Target, a TrmB N-terminal domain-containing transcription regulator from Natrialbaceae: MSTSEHQLATAGELAVPDEITSPQAKLVYLSVLLTEEAKAADLQQMLGVPKLTLFAVLESLAAQDLIQRTGDCYVCR

Starting minibinder, 77 residues: SKKKKKLKRKIRKLRIVIDAIIEYMKFIKEKIKKKKGKEGEIKALKLQLLILKRYRKFLKKMYKKEKKKLKKLEKKQ

Co-folded model of the target and the binder:
Amino acid sequence: MSTSEHQLATAGELAVPDEITSPQAKLVYLSVLLTEEAKAADLQQMLGVPKLTLFAVLESLAAQDLIQRTGDCYVCR
Amino acid sequence: SKKKKKLKRKIRKLRIVIDAIIEYMKFIKEKIKKKKGKEGEIKALKLQLLILKRYRKFLKKMYKKEKKKLKKLEKKQ
């Protein structure tokens, strides 16, 4: 859907940022996007990613300002 | 219609996440092929594939339900 600049919600909300290159990080990011708000425990159960690996991915995404930690949850920026 | 737009957006989110699951599963399958006598790691990766298959199945079911809803809305047009 990169062909229409007039569909803001489509382009801005559904595109995976170019900074996210690994399939694992892409899925984590998109799962947060799909749920709108996600706890790390929920992501771990949904994805089956080891806990340490999941937190490393979440920290990396947060450091890039792609997601934000709000309380116990993560949201896409 | 606002209901139609919201429904189309959800369907597109579901499609994109399903595709990301498939891509991540390919990545995991490639990791399993590169194993060298690491049976414990292979077992963990296979378990992760099972969990991802369940996640994909769940999202595909939701995708079908939301597409049916969209068809009904378009019929009432």

The site is a largely hydrophobic surface of helices and loops. The binder's first helix lies along target Leu14, Pro23, Leu27, Leu30 and Leu34, while its second reaches target Met46, Leu47 and Gly48. Nothing here is measured; all structures and binding outcomes are computed.

## Step 1

If only predicted gains in binding count, does p.Arg9Asn/p.Tyr55Phe qualify? It doesn't; predicted binding goes down. Binder Asn9 gives up arginine's salt bridge to target Glu13. Phe55 still rests against target Met46 and Leu47, but lacks the hydroxyl that bonds to Ser31. Either loss could matter.

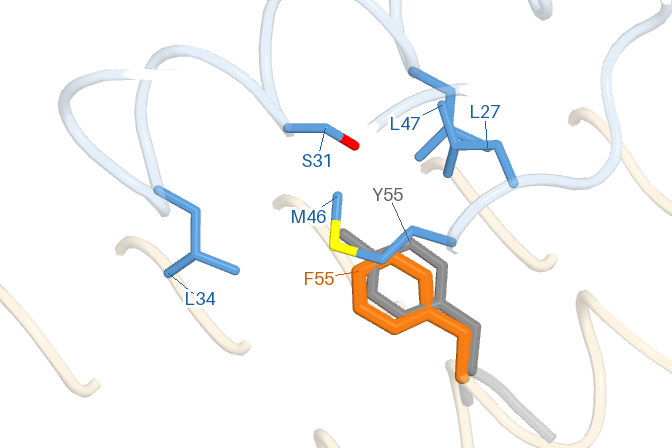
p.Tyr55Phe near target Ser31, Met46 and Leu47, with the old side chain gray, the new one orange and target residues blue. In every panel, a dashed line is a polar contact in that particular model; some don't hold up in repeat predictions, and the text doesn't count them.

## Step 2

Should we expect p.Glu23Asp/p.Ile51Phe to leave binding intact, or change it? Leave it about intact, by prediction. Binder Phe51 adds target Gln45 to isoleucine's contacts, while the shorter Asp23 loses target Pro23, and binder Arg9 and Leu52 lose their partners. Gain and losses may cancel.

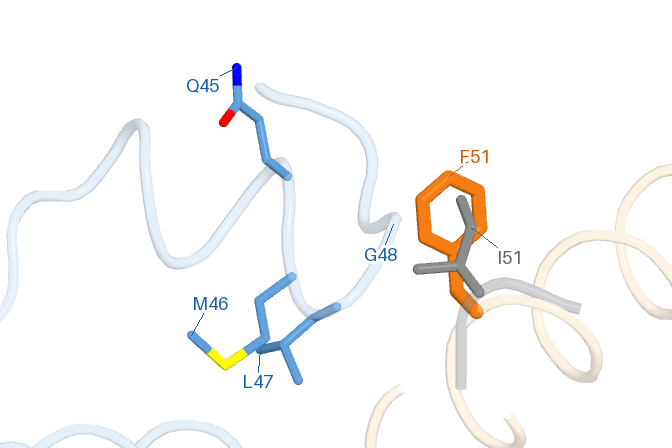
p.Ile51Phe beside target Gln45, Leu47 and Gly48.

## Step 3

Does p.Leu14Trp/p.Glu23Tyr make this a better binder? No, it is predicted to be far worse. The original binder residues touch target Leu34 and Pro23, respectively. Larger rings may crowd those spots, but the variant cannot be placed reliably, so the cause is uncertain.

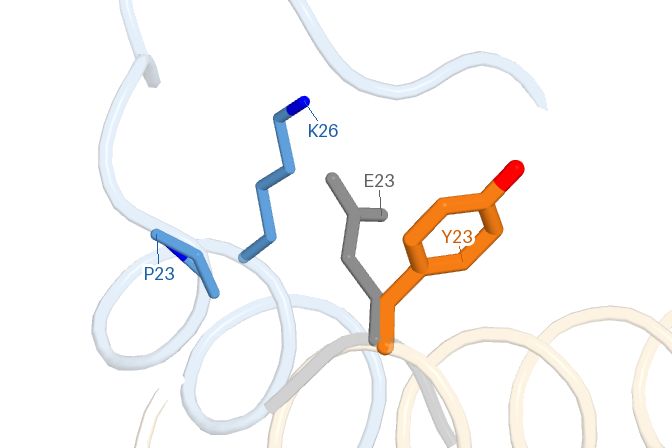
p.Glu23Tyr laid onto the earlier pose, near target Pro23 and Lys26.

## Step 4

In what direction, if any, does p.Lys13Gln move binding? Predicted binding stays roughly put. Binder Gln13 loses the salt bridge to target Glu36 and only grazes the nearby leucines. A new hydrogen bond from binder Lys10 to the backbone of target Leu34 may compensate.

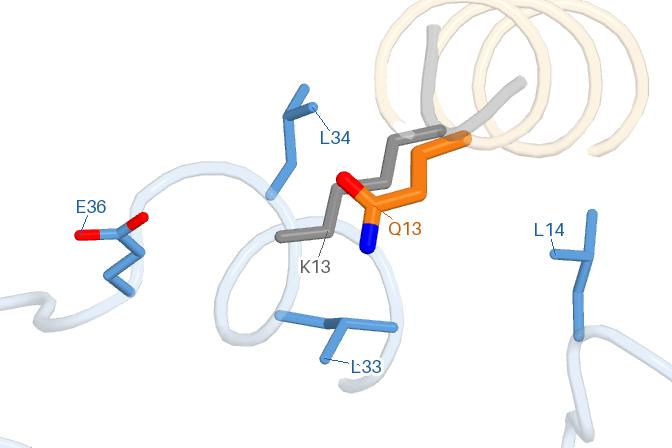
p.Lys13Gln among target Leu14, Leu33, Leu34 and Glu36.

## Step 5

Does p.Ala20Val qualify as an improvement? It doesn't; predicted binding falls sharply. Binder Ala20 sits against target Leu27, and valine also reaches target Lys26 and Leu30, while binder Arg9 loses its salt bridge. The extra contacts probably reflect crowding in a space suited to a methyl group.

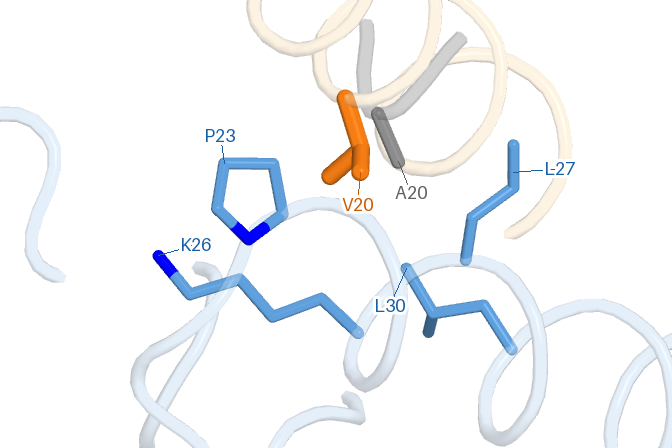
p.Ala20Val against target Lys26, Leu27 and Leu30.

## Step 6

Will p.Tyr24Phe/p.Gln48Arg preserve binding or change it? The predicted change is much for the worse. Binder Phe24 loses the hydrogen bond to target Gln24 and contact with Leu27. Arg48 leaves target Gly48 and merely brushes Gln24 and Pro50, and binder Leu52 parts from target Leu47. This pair alone cannot assign the blame.

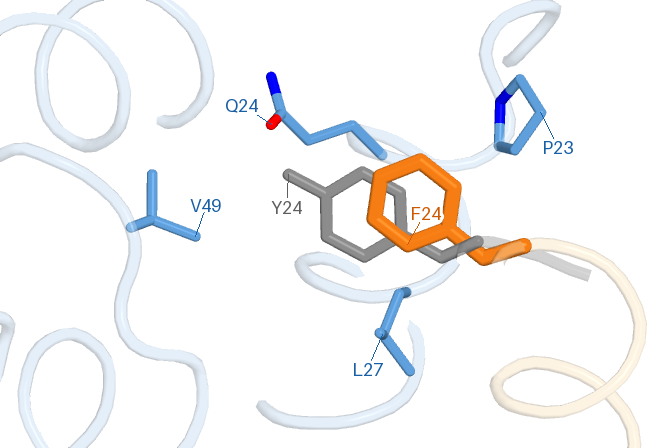
p.Tyr24Phe near target Pro23, Gln24 and Leu27.

## Step 7

Is the binder better with p.Glu23Asp/p.Gln48Tyr? No, its computed binding is far worse, and no dependable placement emerges. Since Asp23 is tolerated in step 2, suspicion falls on binder Tyr48, whose ring may not fit where glutamine meets target Gly48.

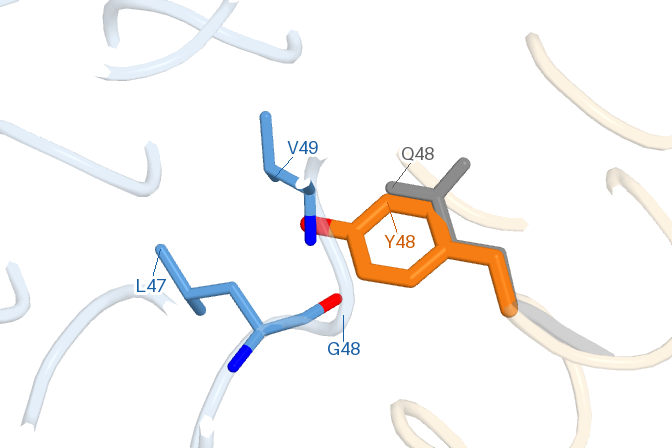
p.Gln48Tyr laid onto the earlier pose, beside target Leu47, Gly48 and Val49.

## Step 8

Which way, if any, does p.Arg9Tyr move binding? Upward, in the prediction. Binder position 9 trades its salt bridge with target Glu13 for packing against Ala11 and Leu14, and binder Lys13 gains a hydrogen bond to the backbone of target Leu33. Covering this nonpolar patch seems worth more than the charge pair. This variant becomes the current lead.

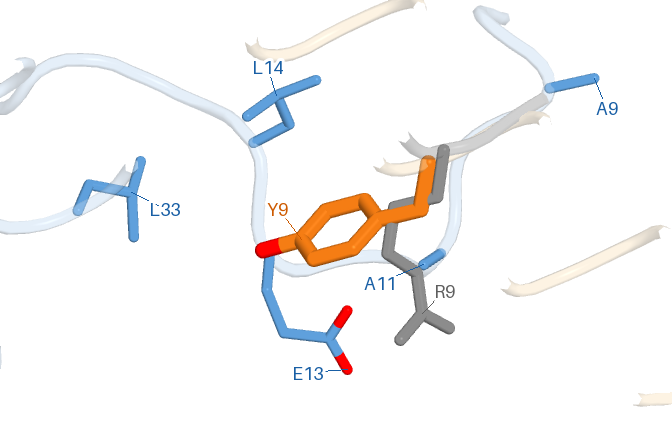
p.Arg9Tyr near target Ala11, Glu13 and Leu14.

## Step 9

If we keep only gains, does p.Leu52Lys qualify? It doesn't; modelled binding goes down. Binder Leu52 nestles against target Leu47, whereas lysine bonds to that residue's backbone and leans on target Leu27. Binder Gln48 gains a hydrogen bond and Tyr24 loses one. Placing a charge among leucines may cost more than the new bonds repay.

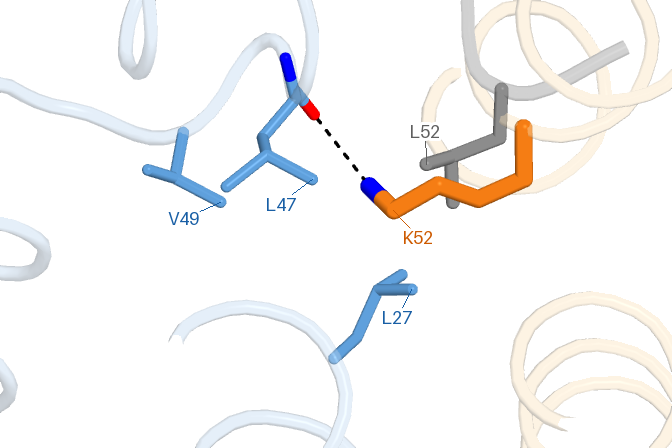
p.Leu52Lys among target Leu27, Leu47 and Val49.

## Step 10

Should p.Leu52Ile/p.Tyr55Asp leave binding intact, or alter it? Alter it, with a large predicted loss. Binder Ile52 keeps target Leu47 and adds Leu27, but Asp55 loses target Ser31 and Leu47, and binder Leu59 leaves target Leu34. A short, charged carboxylate on this greasy surface is the likelier problem, though it is not tried alone.

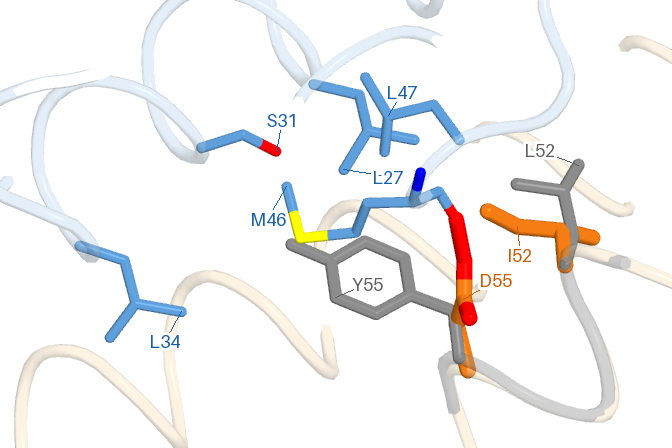
p.Leu52Ile/p.Tyr55Asp near target Leu27, Ser31, Met46 and Leu47.

## Step 11

Does p.Tyr24Asp make a better binder? No, a far worse one is predicted. The binder shifts, and its position 24 abandons target Pro23, Gln24 and Leu27 for Leu8 and Ala9. This suggests that the aromatic ring helps seat the first helix.

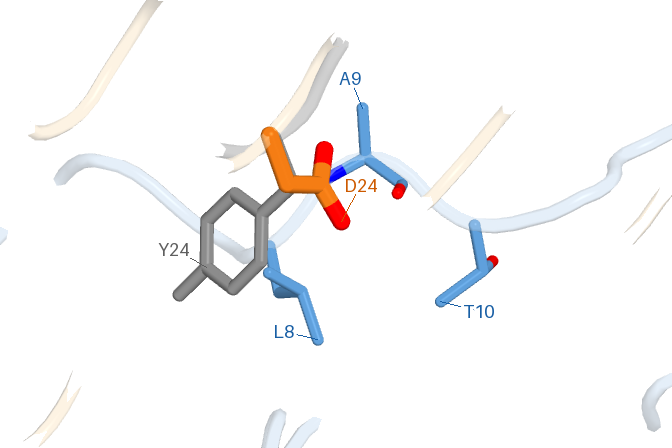
p.Tyr24Asp near target Leu8, Ala9 and Thr10, with the old binder laid onto the new pose.

## Step 12

Where, if anywhere, does p.Tyr9Gln/p.Phe27Met take binding? Downward, as modelled. Binder Met27 retains the contact with target Pro23, but Gln9 leaves target Ala11 and Leu14 for His6, and binder Lys13 loses its bond to the target backbone. Undoing the gains of step 8 plausibly explains the drop.

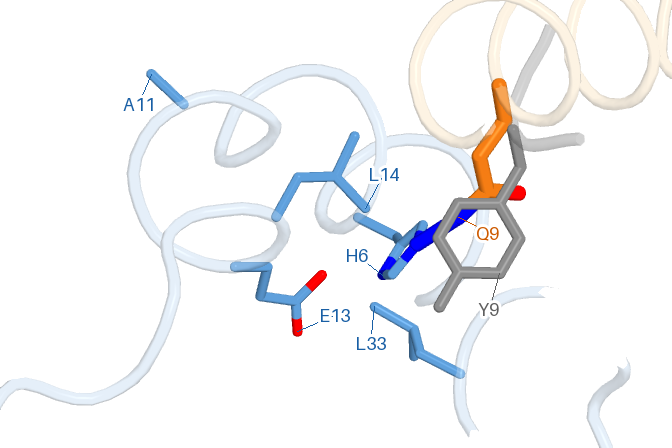
p.Tyr9Gln near target His6, Ala11 and Leu14.

## Step 13

Does p.Tyr24Phe/p.Leu47His qualify as a gain? It qualifies; predicted binding goes up, and both replacements join the current lead. Binder Phe24 loses its hydrogen bond but still covers target Pro23, Gln24 and Leu27. Binder position 47 has no lasting target contact before or after, so contacts don't explain the gain. In hindsight, Arg48 looks the likelier culprit in step 6.

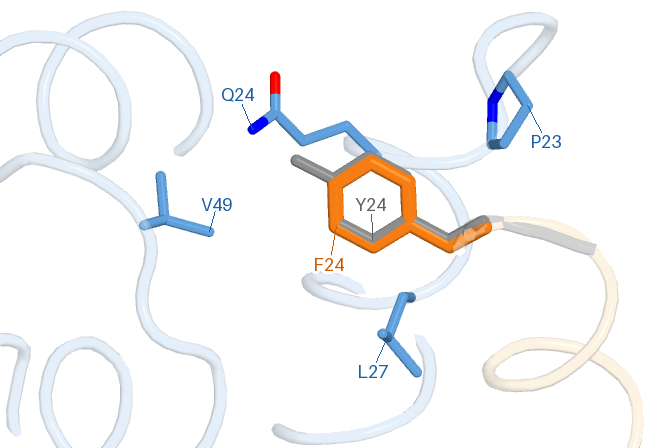
p.Tyr24Phe beside target Pro23, Gln24, Leu27 and Val49.

## Step 14

Should we expect p.Tyr55Trp to preserve binding or change it? Change it, and the prediction is much worse. Binder Trp55 keeps target Met46 but loses Ser31 and Leu47. The broad, rigid indole may fit poorly in the space tyrosine occupies.

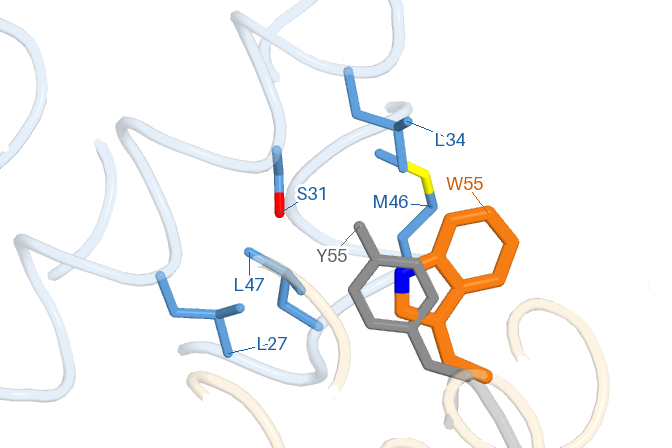
p.Tyr55Trp near target Ser31, Met46 and Leu47.

## Step 15

Does p.Lys13Leu/p.Ile16Leu make this a better binder? Yes, it is predicted to, and both replacements enter the current lead. Binder Leu13 drops the salt bridge to target Glu36 but keeps Leu14, Leu33 and Leu34, while binder Leu16 keeps target Leu14 and Leu30. Binder Lys6, Tyr9 and Arg12 gain contacts with target Leu8, Ala9 and Ala11, respectively. A more nonpolar face may suit this leucine cluster, though neither replacement can be credited alone.

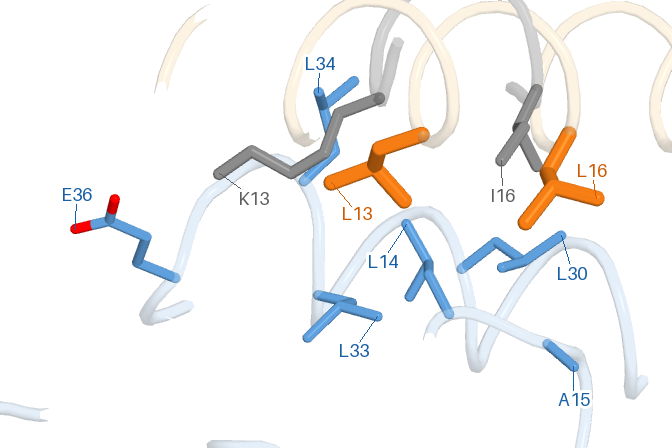
p.Lys13Leu/p.Ile16Leu against target Leu14, Leu30, Leu33 and Leu34.

## Step 16

In what direction, if any, does p.Tyr55Arg move binding? Neither; computed binding is about the same. Binder Arg55 keeps only target Met46, and binder Lys6 and Leu59 lose their contacts. Aspartate and tryptophan keep that same partner yet fare far worse, so contacts don't explain the difference. Arginine's long, flexible chain may be easier to accommodate.

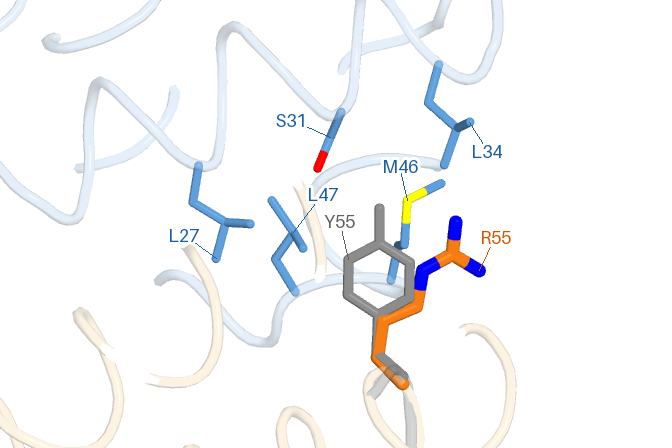
p.Tyr55Arg near target Ser31, Leu34, Met46 and Leu47.

## Step 17

With room only for gains, does p.Arg12Ala qualify? It doesn't; predicted binding is essentially flat. Binder Ala12 still touches target Ala11 but loses arginine's packing and backbone hydrogen bond with target Leu14, which apparently contribute little overall.

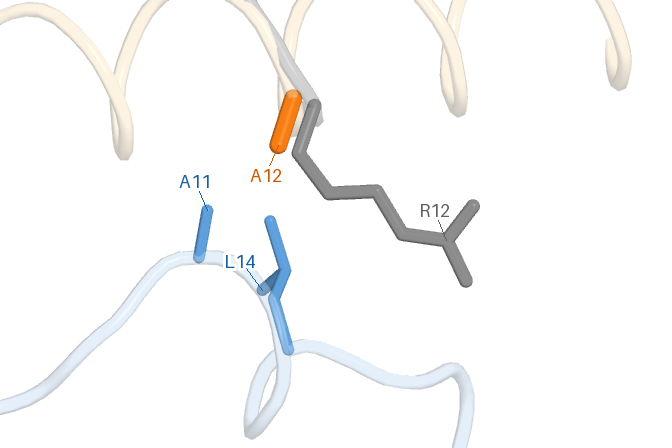
p.Arg12Ala beside target Ala11 and Leu14.

## What the target wants

The best design comes from step 15 and carries p.Arg9Tyr/p.Lys13Leu/p.Ile16Leu/p.Tyr24Phe/p.Leu47His. It is predicted to bind far better than the start.

Its sequence: SKKKKKLKYKIRLLRLVIDAIIEFMKFIKEKIKKKKGKEGEIKALKHQLLILKRYRKFLKKMYKKEKKKLKKLEKKQ

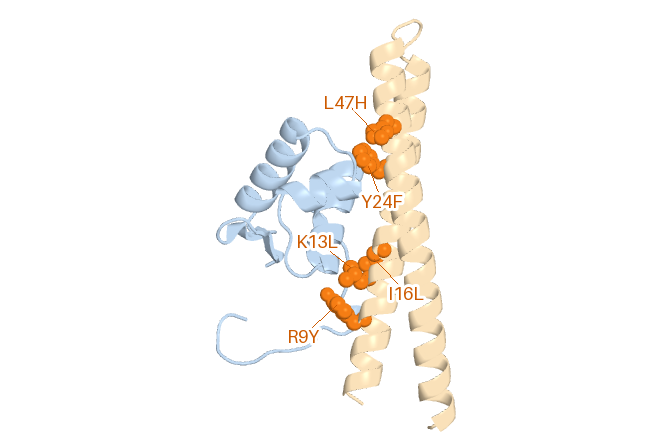
The whole final complex, target pale blue and binder pale orange, with side chains that differ from the start as orange spheres.

The predictions favor a mostly nonpolar face on the binder's first helix: tyrosine at 9 against the target's N-terminal loop, leucines at 13 and 16 taken together, a small alanine at 20, and an aromatic ring at 24, whose hydroxyl appears dispensable. Binder Leu14, Val17 and Ile21 complete that face. On the second helix, they favor keeping Gln48 against target Gly48, hydrophobic residues at 51 and 52, and tyrosine at 55, where arginine is tolerated.

They disfavor valine at binder position 20, aspartate at 24, lysine at 52 and tryptophan at 55. Paired replacements also cast doubt on arginine or tyrosine at 48 and aspartate at 55. The starting salt bridges appear expendable, and well-fitted hydrophobic packing seems a better guide than simply adding contacts.